Q: What is the target, and where is the site?

A: It is the divalent-cation tolerance protein CutA from Erythrobacteraceae, possibly one domain of it. The site spans strands, loops and neighboring helices.

Q: Here are the sequences.

Target: MTALIYCPFPDAATAERLGGQLLAENLIGCINIGGPIRSLFCWQGEMGAGEEIPALIKTDASLLDRAVTRLEALHPYDTPAIMGWRCDSAGSGTAQ

Starting minibinder, 93 residues: RELLDPFNSLRRYRRAERLVELLASGEPTEEERREREDLIRRGGSAKAIRRLLAALPPAKRRRALAVYEASGGRPPMSVEEMRRAVEELDRAN

The predicted pose of the binder on its target:
């Protein structure tokens, strides 16, 4: 059964390096690295903006918690936004 | 649970990135030196600083770590810990 993980990274090189590590550890099936996004935030009453590189990661539901835990350990942010979920439906080739 | 704290994490990462860039500079200007000292005083993400220092070429990494300590900073790892981390990265490749 397929699961997905969404995670932003500070740059594409970081997404490639960490995605490559997860692939080498057999925790994920692939990583789709997007183009730059604009992140908006409010901290201590001040509005701010920054650029991030989003990634969508495909894995198996049996590996989801391990992949999220490993990504959190590798991620350079103190509190990275990592969200994973199981897919309700997937194409027959994707389910493998 | 700190689902809304990602905004602070990006800001802290960018400060760590700038600090490491300044630490690795061989010939900082007076303005760059003052900026470096200010960033050290403010503190930052130890995790981000450690990752970024480990990514430097060895000679630059040693210089950056020495400058960080001399400027009153608390580097996230000792020279010995950094050596071990580099060895682990080499084995993973």

How are substitutions in the binder judged?

A: Structures and binding changes alike come from a computed assessment of the interface, with no laboratory measurement. Each trial modifies the incumbent, the best design so far, and is compared with it.

Q: What do L10Q, R14Q and E17L do in trial 1?

A: All lie in binder helix 1. L10 rests on target G50, E52 and Y77, R14 hydrogen-bonds to the backbone of target P10 and E51, and E17 sits near the like-charged target D11. The variant is disfavored by the calculation and has no reliable pose. Lost packing and hydrogen bonds may outweigh any relief of repulsion.

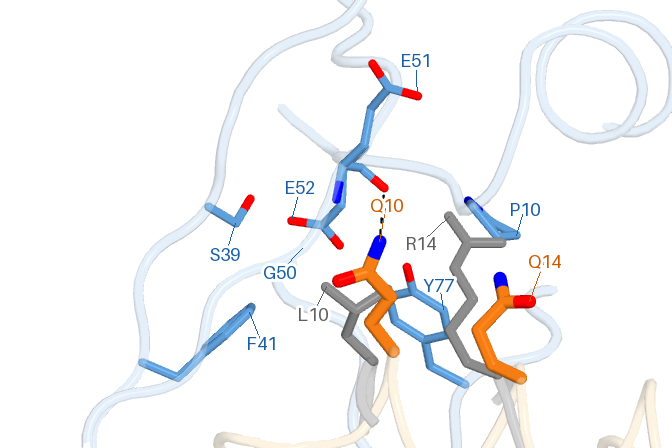
L10Q and R14Q near target P10, E51 and Y77, with old side chains gray, new ones orange and target residues blue. In every panel, a dashed line is a polar contact in that particular model; the text follows the consensus of the predictions, so the two can differ.

Q: Trial 2 brings N8A, R11F and A55V?

A: Binder N8 and R11 lean on target W43, while A55, in helix 3, has no steady partner. Superior by the score, this becomes the incumbent. A8 keeps the W43 contact, F11 meets target F41, and V55 reaches target R17. Added nonpolar packing plausibly helps.

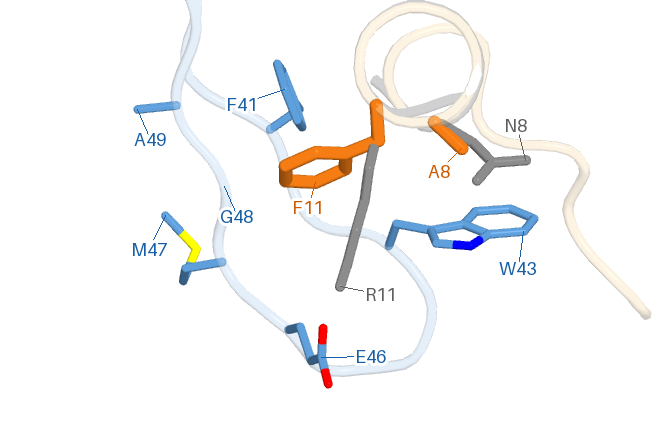
R11F and N8A beside target F41 and W43.

Q: And L4S, F7L and R51A in trial 3?

A: Binder L4 grazes target W43, F7 lies against target F41, and R51, in helix 3, contacts target P76 and hydrogen-bonds to the A73 backbone. The calculation strongly favors the set, which is carried forward. S4 brushes target T79, L7 retains F41, and A51 retains P76 without the hydrogen bond. These contacts do not explain the gain.

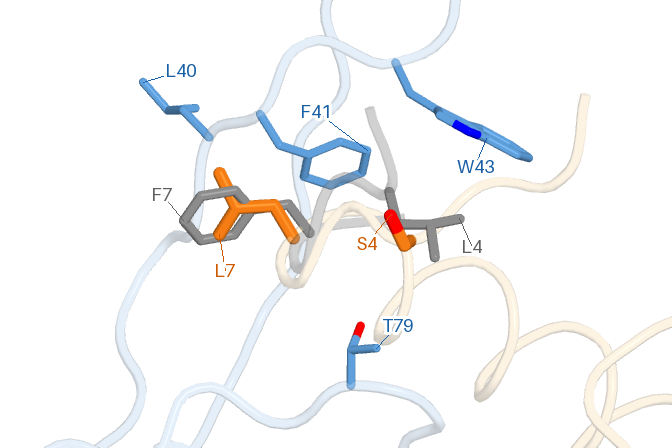
F7L and L4S near target F41, W43 and T79.

Q: How do A8Q, R14Y and K47Q fare in trial 4?

A: Binder A8 touches target W43, R14 holds the target backbone at P10 and E51, and K47, in helix 3, hydrogen-bonds to it at E72, H75 and Y77. The result is far inferior by the score, with no dependable placement. Lysine suits backbone carbonyls at a helix end, so its loss is one suspect.

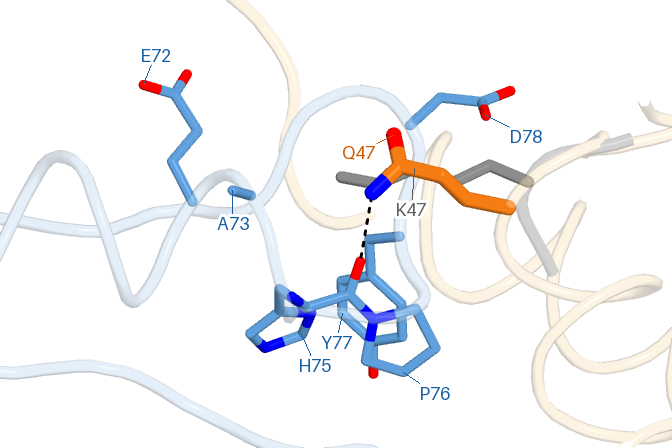
K47Q beside target E72, H75 and Y77.

Q: What about trial 5, with L3V, S9L and R15K?

A: Binder L3 skims target W43, R15 has no stable contact, and S9 nestles against target Y77 while hydrogen-bonding to T79. This combination is heavily disfavored by the calculation, and its pose is uncertain. Leucine lacks serine's hydroxyl and may crowd the loop.

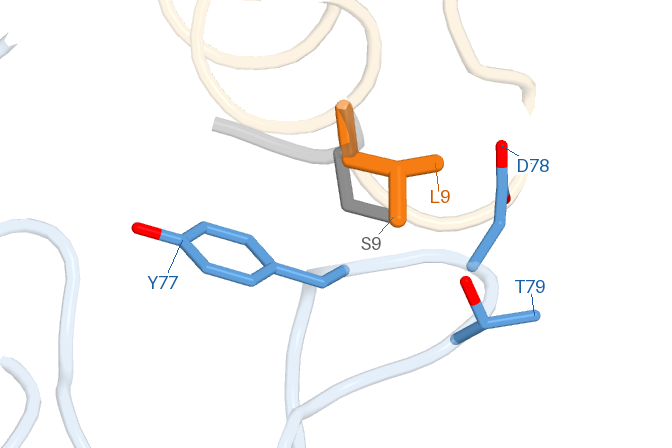
S9L beside target Y77, D78 and T79.

Q: Trial 6 has Y13D, E17S and A51I?

A: Binder Y13 lies across target P10, P76 and Y77, E17 is near target D11, and A51 touches P76. By the score it is much inferior, and no convincing complex emerges. Aspartate probably cannot replace a ring that covers prolines.

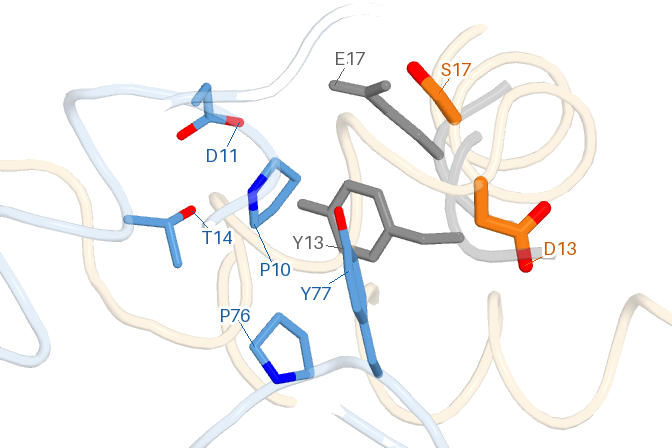
Y13D and E17S overlaid on the incumbent's pose, near target P10, D11, P76 and Y77.

Q: What follows from P6D, K47Q and A48Q in trial 7?

A: Binder P6 now lacks a steady contact, K47 bonds to the target backbone, and A48 grazes target P76. The calculation disfavors them sharply, leaving the pose unresolved. K47Q recurs from trial 4, strengthening the suspicion without isolating it.

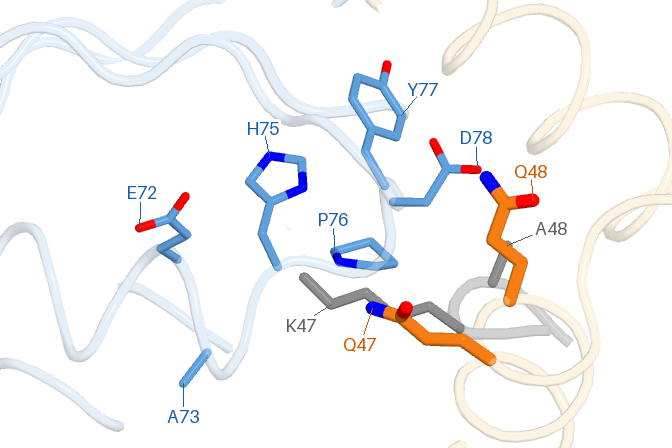
K47Q and A48Q near target E72, H75, P76 and Y77.

Q: And trial 8, with L10I, K47Y and V55I?

A: Binder L10 covers target G50, E52 and Y77, K47 makes its backbone bonds, and V55 touches target R17. The design is far inferior by the score and cannot be placed confidently. Losing lysine's charged tip may matter again, as may isoleucine's branching at position 10.

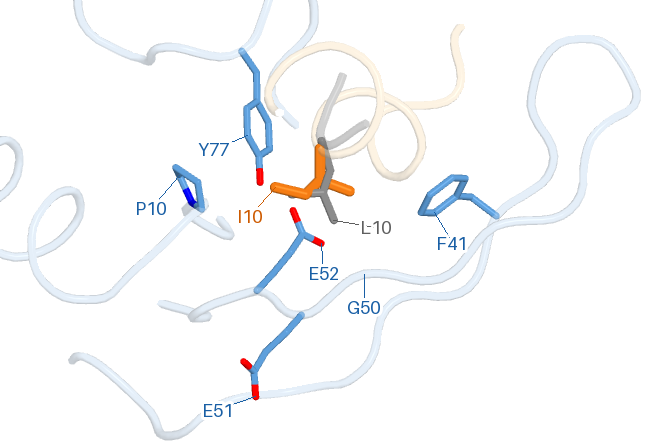
L10I near target G50, E52 and Y77.

Q: What happens with L3A, L10Q and V55A in trial 9?

A: Binder L3 brushes target W43, L10 sits on target G50, E52 and Y77, and V55 meets target R17. These are disfavored by the calculation. A3 grazes target D78, Q10 loses G50, and A55 scarcely reaches R17. Thinner packing may outweigh a new hydrogen bond from binder D5 to W43.

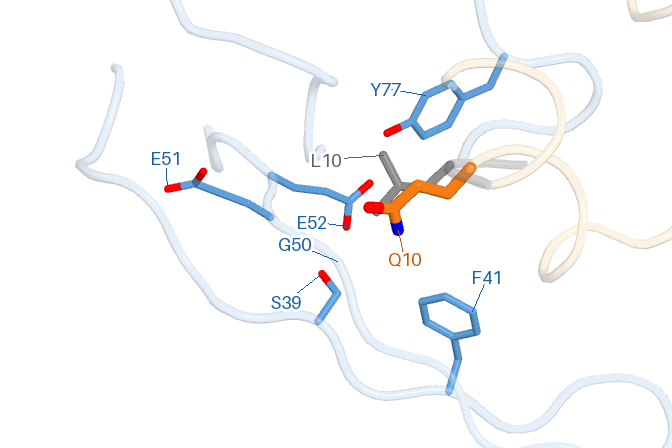
L10Q beside target G50, E52 and Y77.

Q: Trial 10 combines P6I, L7A and Y13G?

A: Binder P6 has no regular partner, L7 contacts target F41, and Y13 spans target P10, P76 and Y77. The variant proves much inferior by the score, without a trustworthy pose. It likely loses nonpolar surface, and glycine may also loosen the helix.

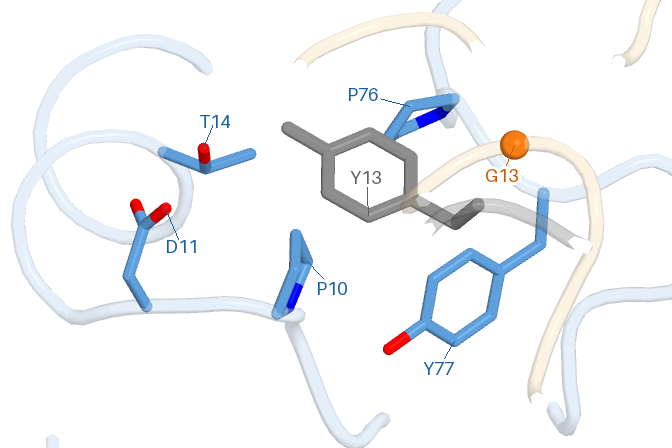
Y13G near target P10, P76 and Y77.

Q: What of S4L, L7F and F11R in trial 11?

A: Binder S4 grazes target T79, L7 rests on target F41, and F11 now only brushes F41. The score is essentially unchanged, so the incumbent stays. F7 reaches target F41, W43 and G48, while L4 and R11 find no steady partners. Since all three restore starting residues, R51A may explain trial 3's gain, though it is never tested alone.

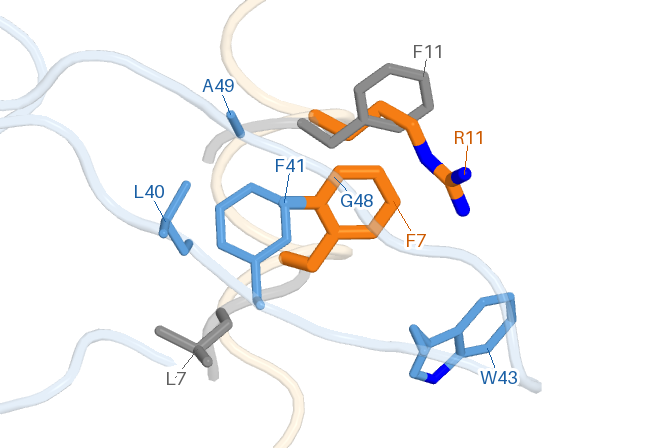
L7F and F11R near target F41, W43 and G48.

Q: And L3Y, L7Q and V55I in trial 12?

A: Binder L3 skims target W43, L7 touches target F41, and V55 touches target R17. The calculation is indifferent, and the incumbent remains. Y3, Q7 and I55 each pack against the same partner, and binder F11 settles onto F41. These positions seem tolerant.

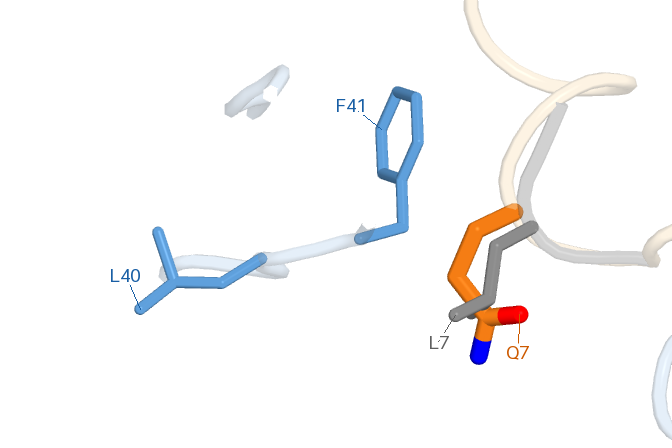
L7Q beside target L40 and F41.

Q: Trial 13 makes A8G, L10Y and Y13K?

A: Binder A8 meets target W43, L10 meets target G50, E52 and Y77, and Y13 meets target P10, P76 and Y77. The set is strongly disfavored by the calculation, with no credible pose. Losing the ring at 13, adding bulk at 10 or loosening the helix could each contribute.

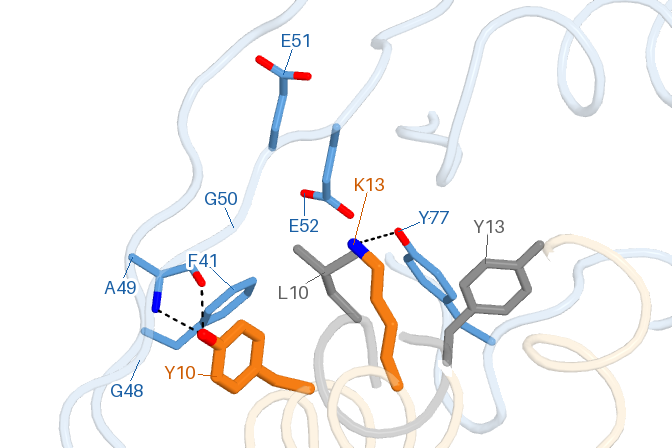
L10Y and Y13K near target G50, E52 and Y77.

Q: How about S4L, R12S and V55A in trial 14?

A: Binder S4 brushes target T79, R12 forms a salt bridge with target D78, and V55 leans on target R17. The outcome is inferior by the score. L4 and A55 lack steady contacts, and S12 only grazes D78. The lost salt bridge is a likely cost, despite new contacts from binder D5, P6 and F11.

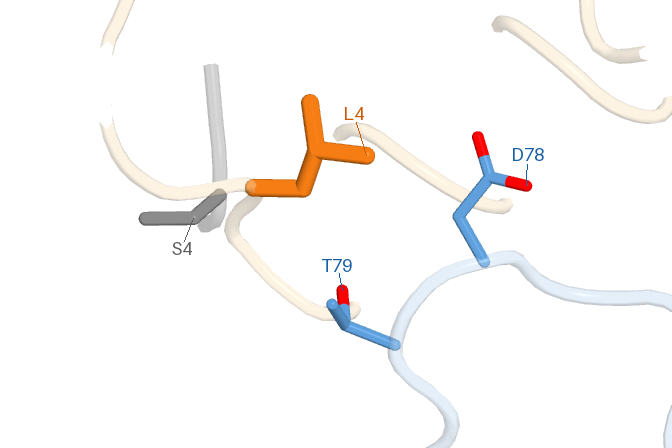
S4L near target D78 and T79.

Q: What do D5E, P6L and L10R bring in trial 15?

A: Binder D5 skims target C42 and T79, P6 has no firm contact, and L10 lies on target G50, E52 and Y77. The calculation favors this variant, making it the incumbent. E5 hydrogen-bonds to T79, and L6 packs against T79 and target A81. R10 keeps E52 and Y77, adding a salt bridge to E52 and a hydrogen bond to target S39. Arginine plausibly supplies both packing and complementary charge, though credit cannot be separated.

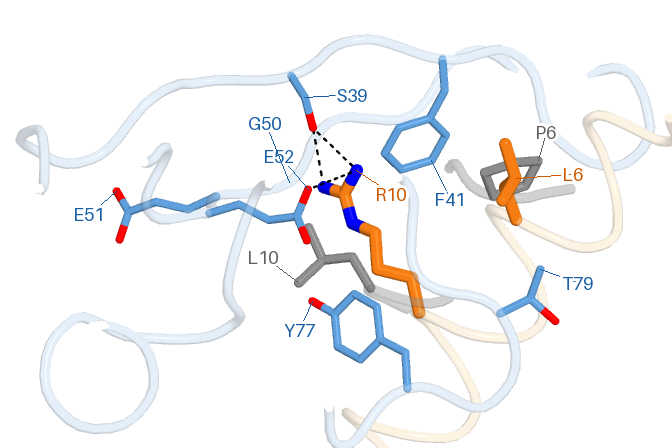
L10R and P6L near target S39, E52, Y77 and T79.

Q: And L6Y, R10Y and Y13W in trial 16?

A: Binder L6 touches target T79 and A81, R10 engages target S39, E52 and Y77, and Y13 covers target P10, P76 and Y77. By the score, the result is far inferior. Y6 hydrogen-bonds to E52, Y10 to the target E51 backbone, and W13 keeps the old partners. However, the E52 salt bridge disappears, as do hydrogen bonds from binder E5 to T79 and S9 to target D78. The bulky rings may displace the helix.

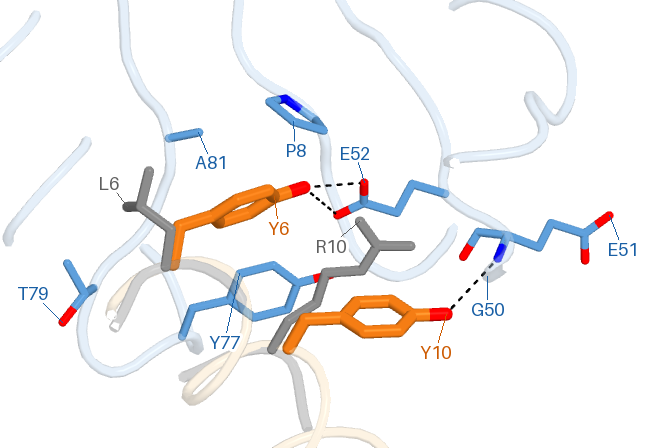
R10Y and L6Y near target E51, E52, Y77 and A81.

Q: Trial 17 has L6Y, S9E and R14M?

A: Binder L6 rests on target T79 and A81, S9 bonds to the target backbone at D78 and T79, and R14 does so at P10 and E51. The calculation heavily disfavors this, yielding no secure pose. Glutamate may crowd the loop and repel D78, while methionine cannot supply arginine's hydrogen bonds.

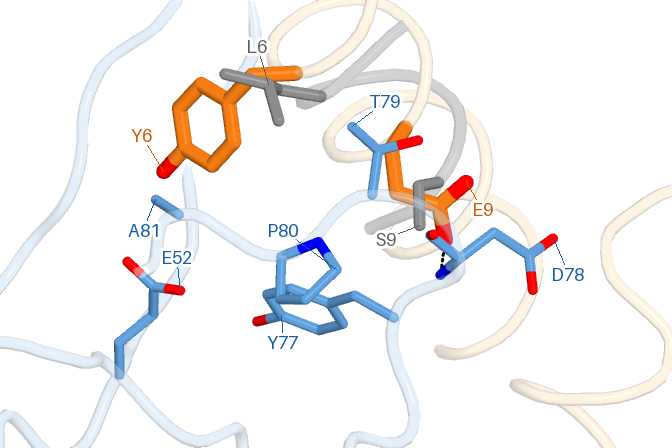
S9E and L6Y near target D78, T79 and A81.

Q: What about R10V, R12K and S45N in trial 18?

A: Binder R10 pairs with target E52, R12 pairs with target D78, and S45, in a loop, hydrogen-bonds to D78. This is much inferior by the score. V10 packs on target F41, E52 and Y77 without the salt bridge or S39 bond. K12 keeps its salt bridge, but N45 merely touches D78. The lost polar contacts probably matter.

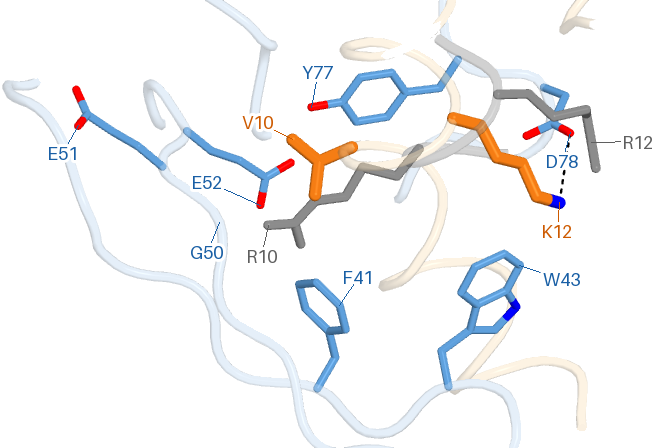
R10V and R12K near target E52, Y77 and D78.

Q: Which design is best overall?

A: That of trial 15, which also carries the substitutions of trials 2 and 3. It is far superior to the start by the score, with a confidently predicted interface.

Final sequence: RELSELLASRFRYRRAERLVELLASGEPTEEERREREDLIRRGGSAKAIRALLAVLPPAKRRRALAVYEASGGRPPMSVEEMRRAVEELDRAN

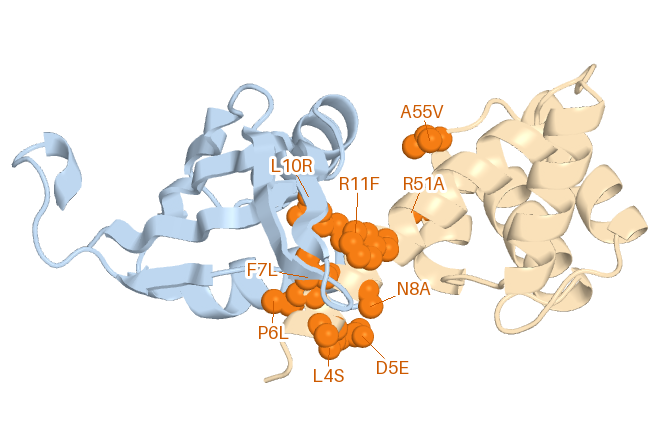
The final complex, with the target pale blue, the binder pale orange and side chains differing from the start as orange spheres.

Q: What does this target want from a binder?

A: Substitutions come in groups, so individual roles are inferred. The predictions favor a helix 1 with small, polar S9 against the target's D78–T79 loop, Y13 over its prolines, and arginines at 10, 12 and 14 for target E52, D78 and the backbone. Binder E5 and L6 suit target T79, while positions 7, 8 and 11 cover target F41 and W43, with some latitude at 7 and 11. Beyond that helix, they favor binder S45 for D78, K47 for backbone carbonyls, alanine at 51, and valine or isoleucine at 55. They weigh against enlarging S9, replacing Y13, R14 or K47, and putting aromatic or beta-branched residues at position 10.